# A nanobody interface with a gammaproteobacterial DUF3862 protein

A single arginine stands out in the binding site on this DUF3862 domain-containing protein from Gammaproteobacteria, placing a positive charge beside strands and loops rich in isoleucine and small residues. The binder is a 120-residue nanobody. None of its variants has been made or assayed, and all structures and binding outcomes are computed.

Target sequence: MKFKNVLFMLSAIMLLSACSKLTKDNYQQLEVGMSEGEVKAILGSADNCSQNIGTLTCVWGDEESKHIKVRFIADAAITFSNNGL

Starting nanobody: QLQLVESGGGLVQPGGSLRLSCEASGFIYSIAASAWYRQAPGKQRELVAFILPNGRIDYADSVKGRFTISRDNAKNTVYLQMNSLRPEDTAIYYCAKYTAGYDEPDKDYWGKGTPVTVSS

In silico complex, binder last:
Amino acid sequence: MKFKNVLFMLSAIMLLSACSKLTKDNYQQLEVGMSEGEVKAILGSADNCSQNIGTLTCVWGDEESKHIKVRFIADAAITFSNNGL
Amino acid sequence: QLQLVESGGGLVQPGGSLRLSCEASGFIYSIAASAWYRQAPGKQRELVAFILPNGRIDYADSVKGRFTISRDNAKNTVYLQMNSLRPEDTAIYYCAKYTAGYDEPDKDYWGKGTPVTVSS
Repeated sequence: MKFKNVLFMLSAIMLLSACSKLTKDNYQQLEVGMSEGEVKAILGSADNCSQNIGTLTCVWGDEESKHIKVRFIADAAITFSNNGL
Repeated sequence: QLQLVESGGGLVQPGGSLRLSCEASGFIYSIAASAWYRQAPGKQRELVAFILPNGRIDYADSVKGRFTISRDNAKNTVYLQMNSLRPEDTAIYYCAKYTAGYDEPDKDYWGKGTPVTVSS
């Protein structure tokens, strides 16, 4: 009886820990000049990053659906966009 | 289209100074960053300095204390003051501007470059 309830609560905790950080509230915390580390503290690890000449573009989520995209020059965020939040 | 024209390059002796200008003209979007890059012969283009709309300025370690980026919004011009020039500063210097918004968040504008040669 108690053992089954502990297993259920552990499963519920695991489901809650999978909650997306791709939210309007988190997007609104992003500021021009934030480092990559500061952005990751809000959004977690980026799903994909690509280099261009002098810039880094990172995507959280799926670029074809729900996502946040941040572009960096050196270690400073300069542009932000989102879709599906 | 936004057009960028660099000027102020040339030949200078070690320890000398140059001031580069980057004048923007044409259709002006919201600018997310303005930057100076340089490319030496046989090397990749590298960031030298940038300035953000919020006033944040940053420099490559190799130019800190010698170079100063600034802007004159009335002239749509960004400057690079280069002091204490060294032979390793020899490069073509490029101005870049990054725009924000629209359906093209990756839009970059580049000048054609102004050559700087530091030699005895």

Numbering is sequential along each chain rather than by antibody convention, and residues belong to the binder unless marked as the target's. Each mutant is compared with the template, the best design up to that point.

Initially, D108 in CDR3 forms a salt bridge with that arginine, target R71. CDR1 rests on target I78, CDR2 reaches target V32 and G33, and framework side chains cover target I53, G54 and I73.

## The CDR2 edge and its neighbors

The first mutant is P53->S + R56->Q, in CDR2. P53 has no lasting contact, while R56 hydrogen-bonds to the backbone of target G33. The predictions suggest that this variant binds more strongly than the start, and it becomes the template. Both new side chains only graze the target, but N54 gains a hydrogen bond to the backbone of target V32. Removing proline may let the loop adjust, although the two mutations are not separated here.

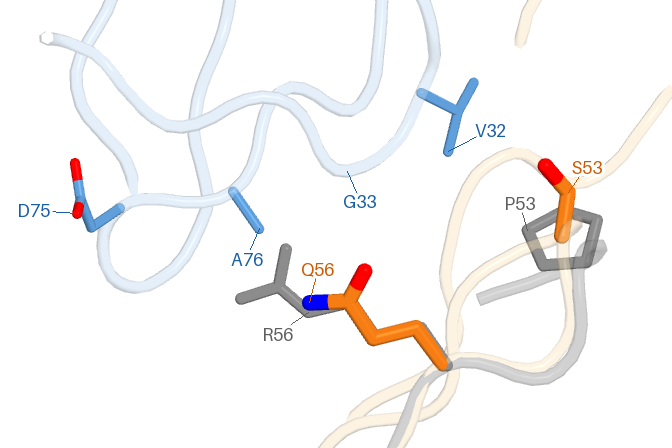
P53->S + R56->Q near target V32, G33 and A76, with old side chains gray, new ones orange and target residues blue. Only one of the repeated predictions is pictured each time, with dashes for its possible hydrogen bonds; the text counts only contacts that most of the models share.

S53->L replaces a serine that brushes target V32. In terms of predicted binding, it is a step backward from the template. Leucine makes the same marginal contact, so it probably adds hydrophobic surface without burying it.

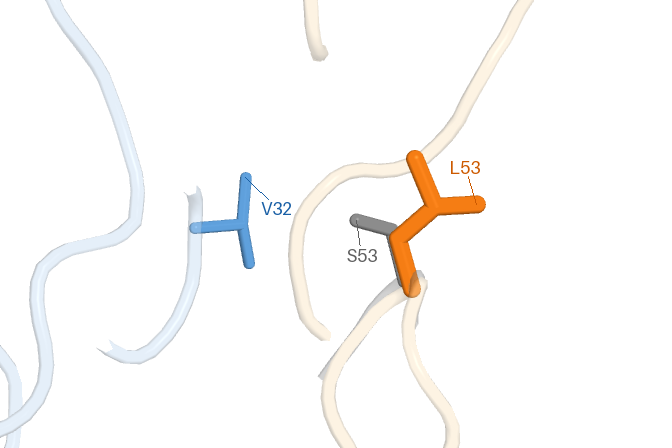
S53->L beside target V32.

A32->Q + S34->T alters CDR1, where A32 lies against target I78 and S34 has no stable partner. In the modelled complex, the mutant binds about as favorably as the template and is not retained. Q32 extends to target T79, apparently to little benefit, and T34 stays out of contact.

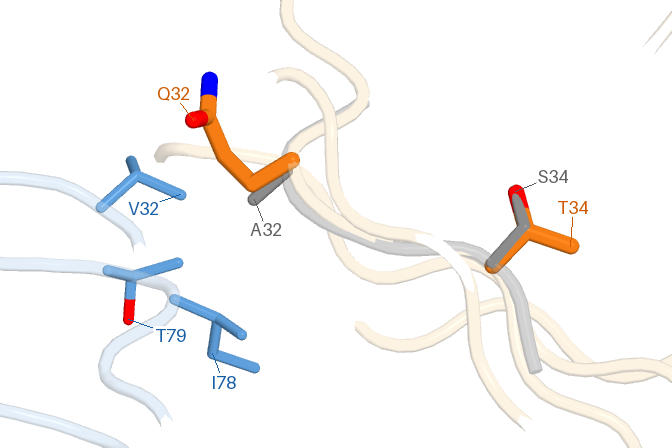
A32->Q + S34->T with target V32, I78 and T79.

N54->W + K107->D replaces the asparagine bonded to target V32 and a CDR3 lysine that skims target R71. This variant seems, as modelled, to bind far less strongly than the template. W54 covers target V32, G33 and A76 without the hydrogen bond, and D107 forms no salt bridge. The nanobody shifts, gaining CDR3 contacts with target L30 and F80 while A33, L47 and F50 lose packing. The bulky indole may drive this movement, but its effect is not isolated.

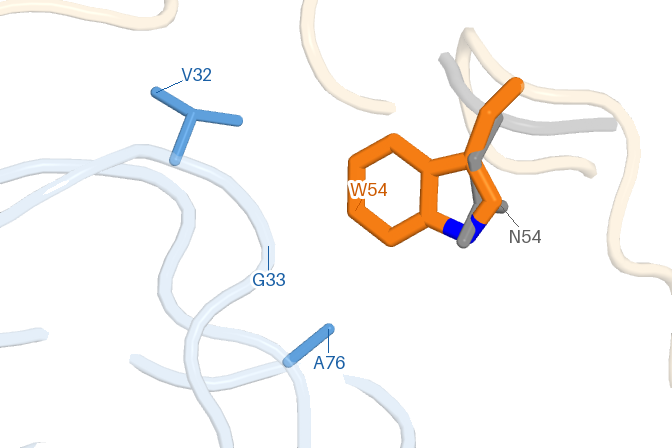
N54->W near target V32, G33 and A76, with the old binder superposed on the new pose.

N54->L changes only the asparagine that packs and bonds at target V32. For computed binding, this is a setback. L54 has no persistent contact, and new packing of Y102 on target Y27 does not compensate. Because leucine is close to asparagine in size, loss of the hydrogen-bonding amide is the likely cause.

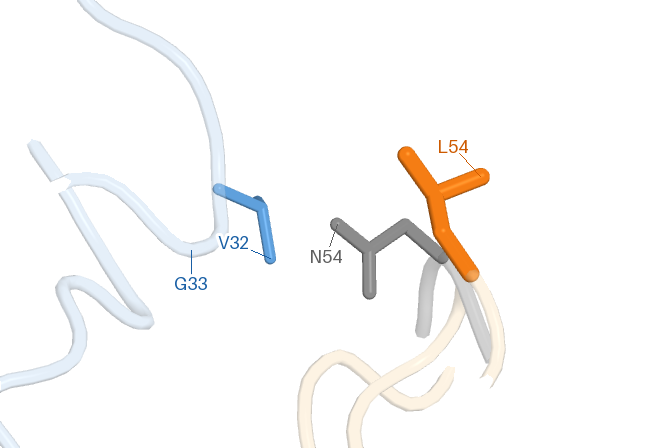
N54->L beside target V32 and G33.

A32->M + S53->W enlarges the alanine on target I78 and the serine at the fringe of target V32. In complex with the target, the mutant is predicted to bind less favorably than the template. M32 adds target T79 and D106 settles against target R71, but W53 hardly engages the surface. The result with S53->L suggests that bulk at position 53 contributes.

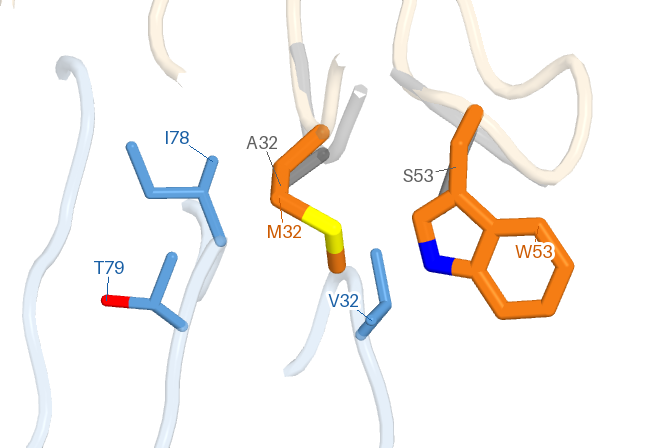
A32->M + S53->W with target V32, I78 and T79.

## Around target R71 and across to V32

D106->E lengthens a CDR3 side chain in faint contact with target R71 and T79. The variant appears in the predictions to bind about as strongly as the template, which is kept. E106 packs against both residues, forming a salt bridge to the arginine and a hydrogen bond to the threonine. The cost of desolvating and ordering glutamate may cancel these gains.

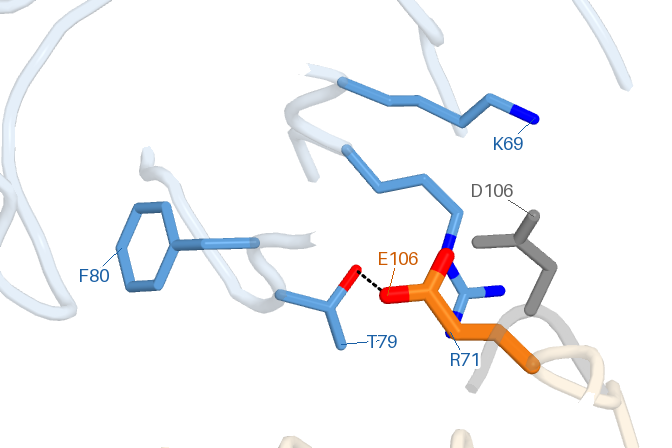
D106->E among target K69, R71, T79 and F80.

S53->G + N54->F replaces both the light serine contact and the asparagine bond at target V32. In predicted binding, the pair falls behind the template. G53 loses contact, and F54 lies against the valine but cannot donate a side-chain hydrogen bond. The missing amide is again a plausible cause, though glycine may also loosen the loop.

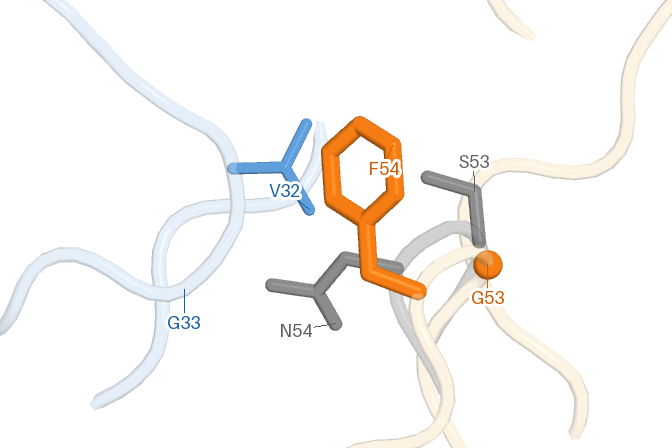
S53->G + N54->F beside target V32 and G33.

A32->Q now changes the alanine on target I78 by itself. As modelled, this mutant binds about as favorably as the template and is set aside. Glutamine spans target I78 and T79, so this extra packing alone seems to offer little.

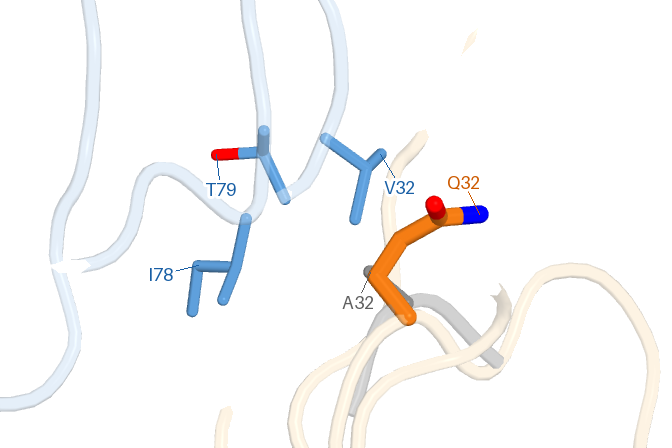
A32->Q with target V32, I78 and T79.

Y98->P removes a CDR3 ring that lies across target T55, R71, I73 and I78. This variant is predicted to bind less strongly than the template. Proline reaches only target I78, which A33 no longer contacts. Tyrosine probably suits this spot because its broad face can cover both isoleucines and the arginine side chain; proline may also distort the backbone.

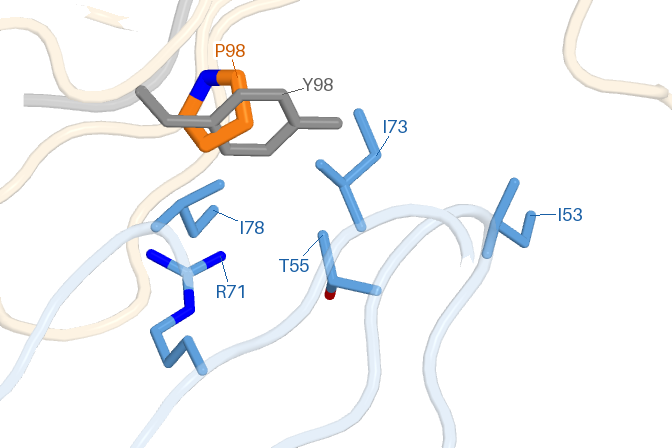
Y98->P facing target T55, R71, I73 and I78.

## The target strand at T79 and the rim at G33

A100->Q + D106->P changes two CDR3 residues that lightly touch target T79, with D106 also grazing target R71. In terms of predicted binding, this is an improvement, and the mutant becomes the template. Q100 packs against target T79 and hydrogen-bonds to the backbone of target F80, while P106 has no regular contact. The amide plausibly satisfies an exposed backbone group and proline may stiffen the loop, but neither can be credited alone.

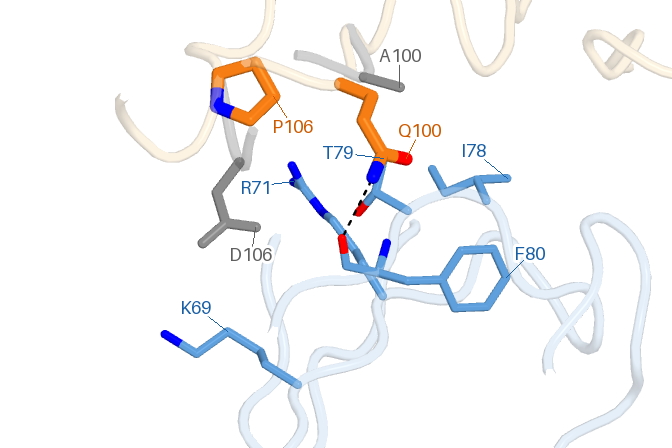
A100->Q + D106->P near target R71, T79 and F80.

Q56->R restores arginine where glutamine skims target G33 and A76. The computed complex is about as favorable as the template's, and Q56 stays. R56 makes the same slight contacts without recovering its original hydrogen bond. Elsewhere, P106 meets target T79 and N54 loses packing on target V32. The tie suggests that P53->S mattered more in the first mutant, although the background now differs.

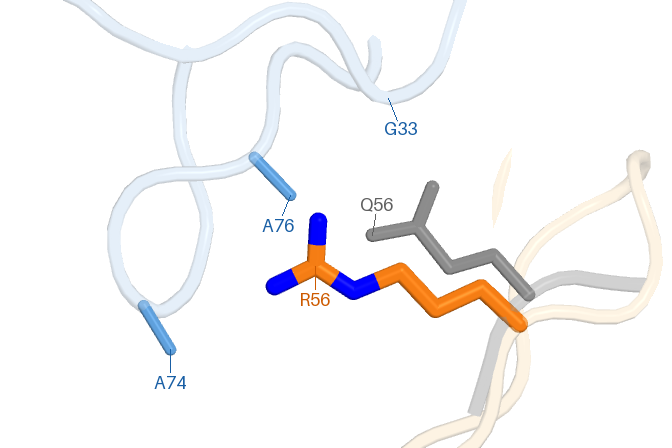
Q56->R near target G33, A74 and A76.

S34->T + Q56->M combines changes at the noncontacting serine and the glutamine bordering target G33 and A76. This variant is expected to bind less strongly than the template. Neither residue gains a contact, and Y37 loses its packing on target I53. The local contacts do not readily explain the decline.

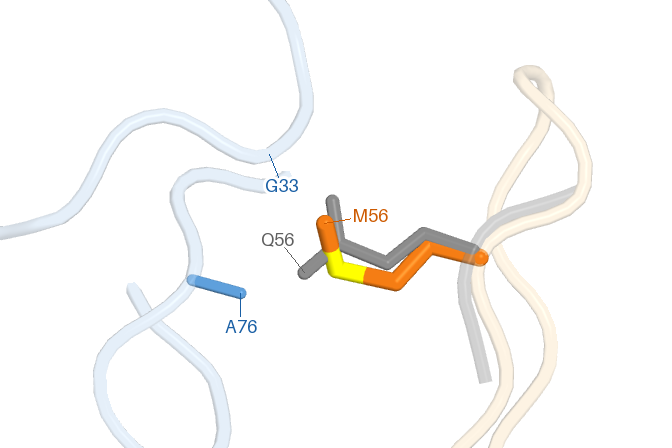
Q56->M beside target G33 and A76.

## The hydrophobic surface from target I73 to V32 and I78

F50->V + Y98->A shrinks two aromatic residues: F50 on target I73 and A74, and Y98 on target T55, R71 and I78. For predicted binding, this is a large step backward. V50 keeps only target I73, A98 scarcely reaches the surface, and Y37 and N54 lose packing. New contacts from D58 and P106 apparently cannot make up for a hollowed interface center.

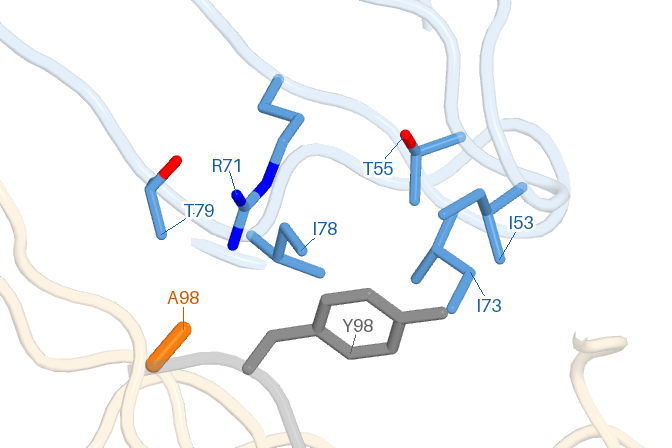
Y98->A facing target T55, R71, I73, I78 and T79.

L52->F + N54->H replaces two residues resting on target V32, including the one bonded to its backbone. In the modelled complex, the mutant binds far less favorably than the template. F52 spreads over target V32, G33 and A76 through I78, but H54 lacks the hydrogen bond, and A32 and A33 leave target I78. The larger ring may displace CDR1, compounding the loss of asparagine.

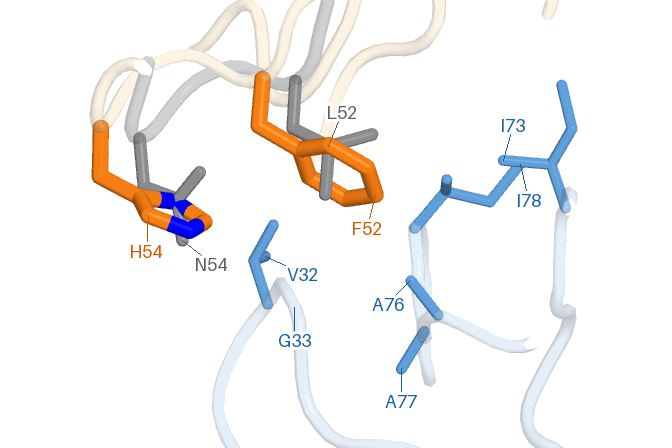
L52->F + N54->H among target V32, G33, A76, A77 and I78.

S53->W alone replaces the serine at the margin of target V32. The modelled variant seems to bind less strongly than the template. W53 packs against target V32 and G33, but contacts rearrange widely: A32 and Q100 reach that valine while L52 leaves it, and R45 leaves target I53. Accommodating the ring probably disturbs the existing fit.

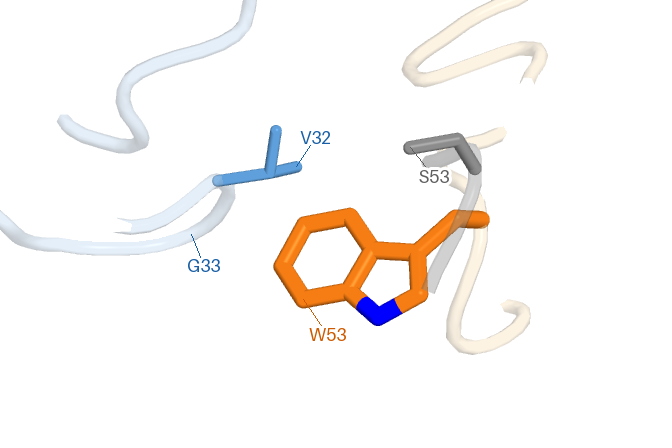
S53->W beside target V32 and G33.

A32->Q again replaces the alanine on target I78, now in the template carrying Q100 and P106. In terms of computed binding, it is an improvement and is carried forward. Q32 packs against target I78 and T79 as before, but also hydrogen-bonds to the backbone of target I78. Q100 and P106 add packing on the same strand, while N54 loses packing but keeps its bond. The altered CDR3 may position the amide for a bond it did not make in the earlier template.

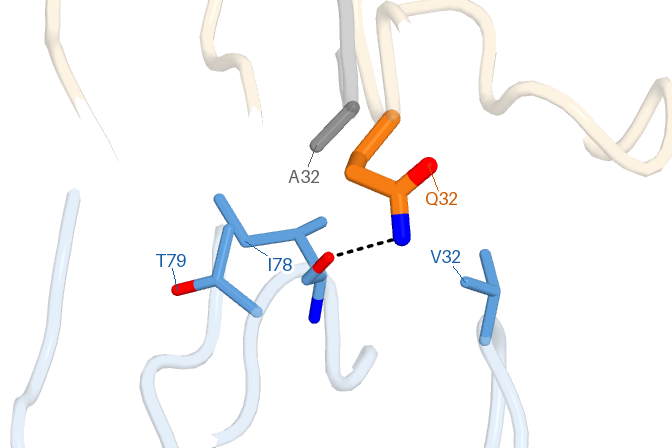
A32->Q near target V32, I78 and T79.

## What the target surface favors

The best design overall is A32->Q + P53->S + R56->Q + A100->Q + D106->P. It is predicted to bind far better than the start, and its interface is modelled with confidence.

Final nanobody: QLQLVESGGGLVQPGGSLRLSCEASGFIYSIQASAWYRQAPGKQRELVAFILSNGQIDYADSVKGRFTISRDNAKNTVYLQMNSLRPEDTAIYYCAKYTQGYDEPPKDYWGKGTPVTVSS

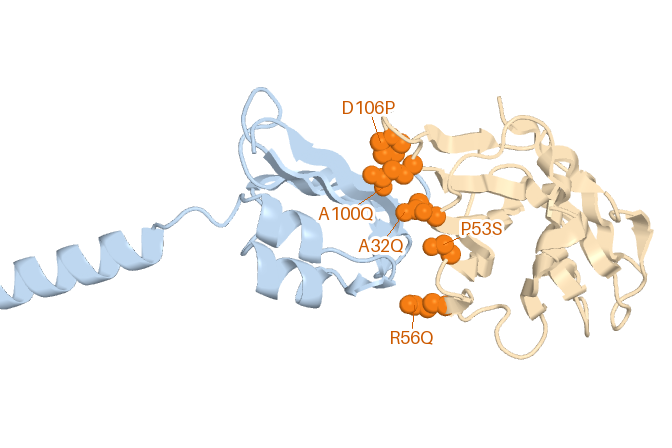
The final complex, with the target pale blue, the binder pale orange and side chains that differ from the start as orange spheres.

The predictions favor an aromatic center, with F50 on target I73 and A74 and Y98 across target T55, R71 and I78. Around it, A33, Y37, R45, L47 and L52 supply packing and D108 pairs with target R71, although none of these is varied alone. At the edges, the favored side chains are amides that bond to the target backbone: N54 to target V32, Q100 to target F80 and, once Q100 and P106 are present, Q32 to target I78.

Position 53 fares best with a small, polar serine, and position 56 accepts glutamine or arginine. The predictions disfavor shrinking the central aromatics, replacing N54 or adding hydrophobic bulk at position 53, and they give no advantage to a second salt bridge from position 106 to target R71.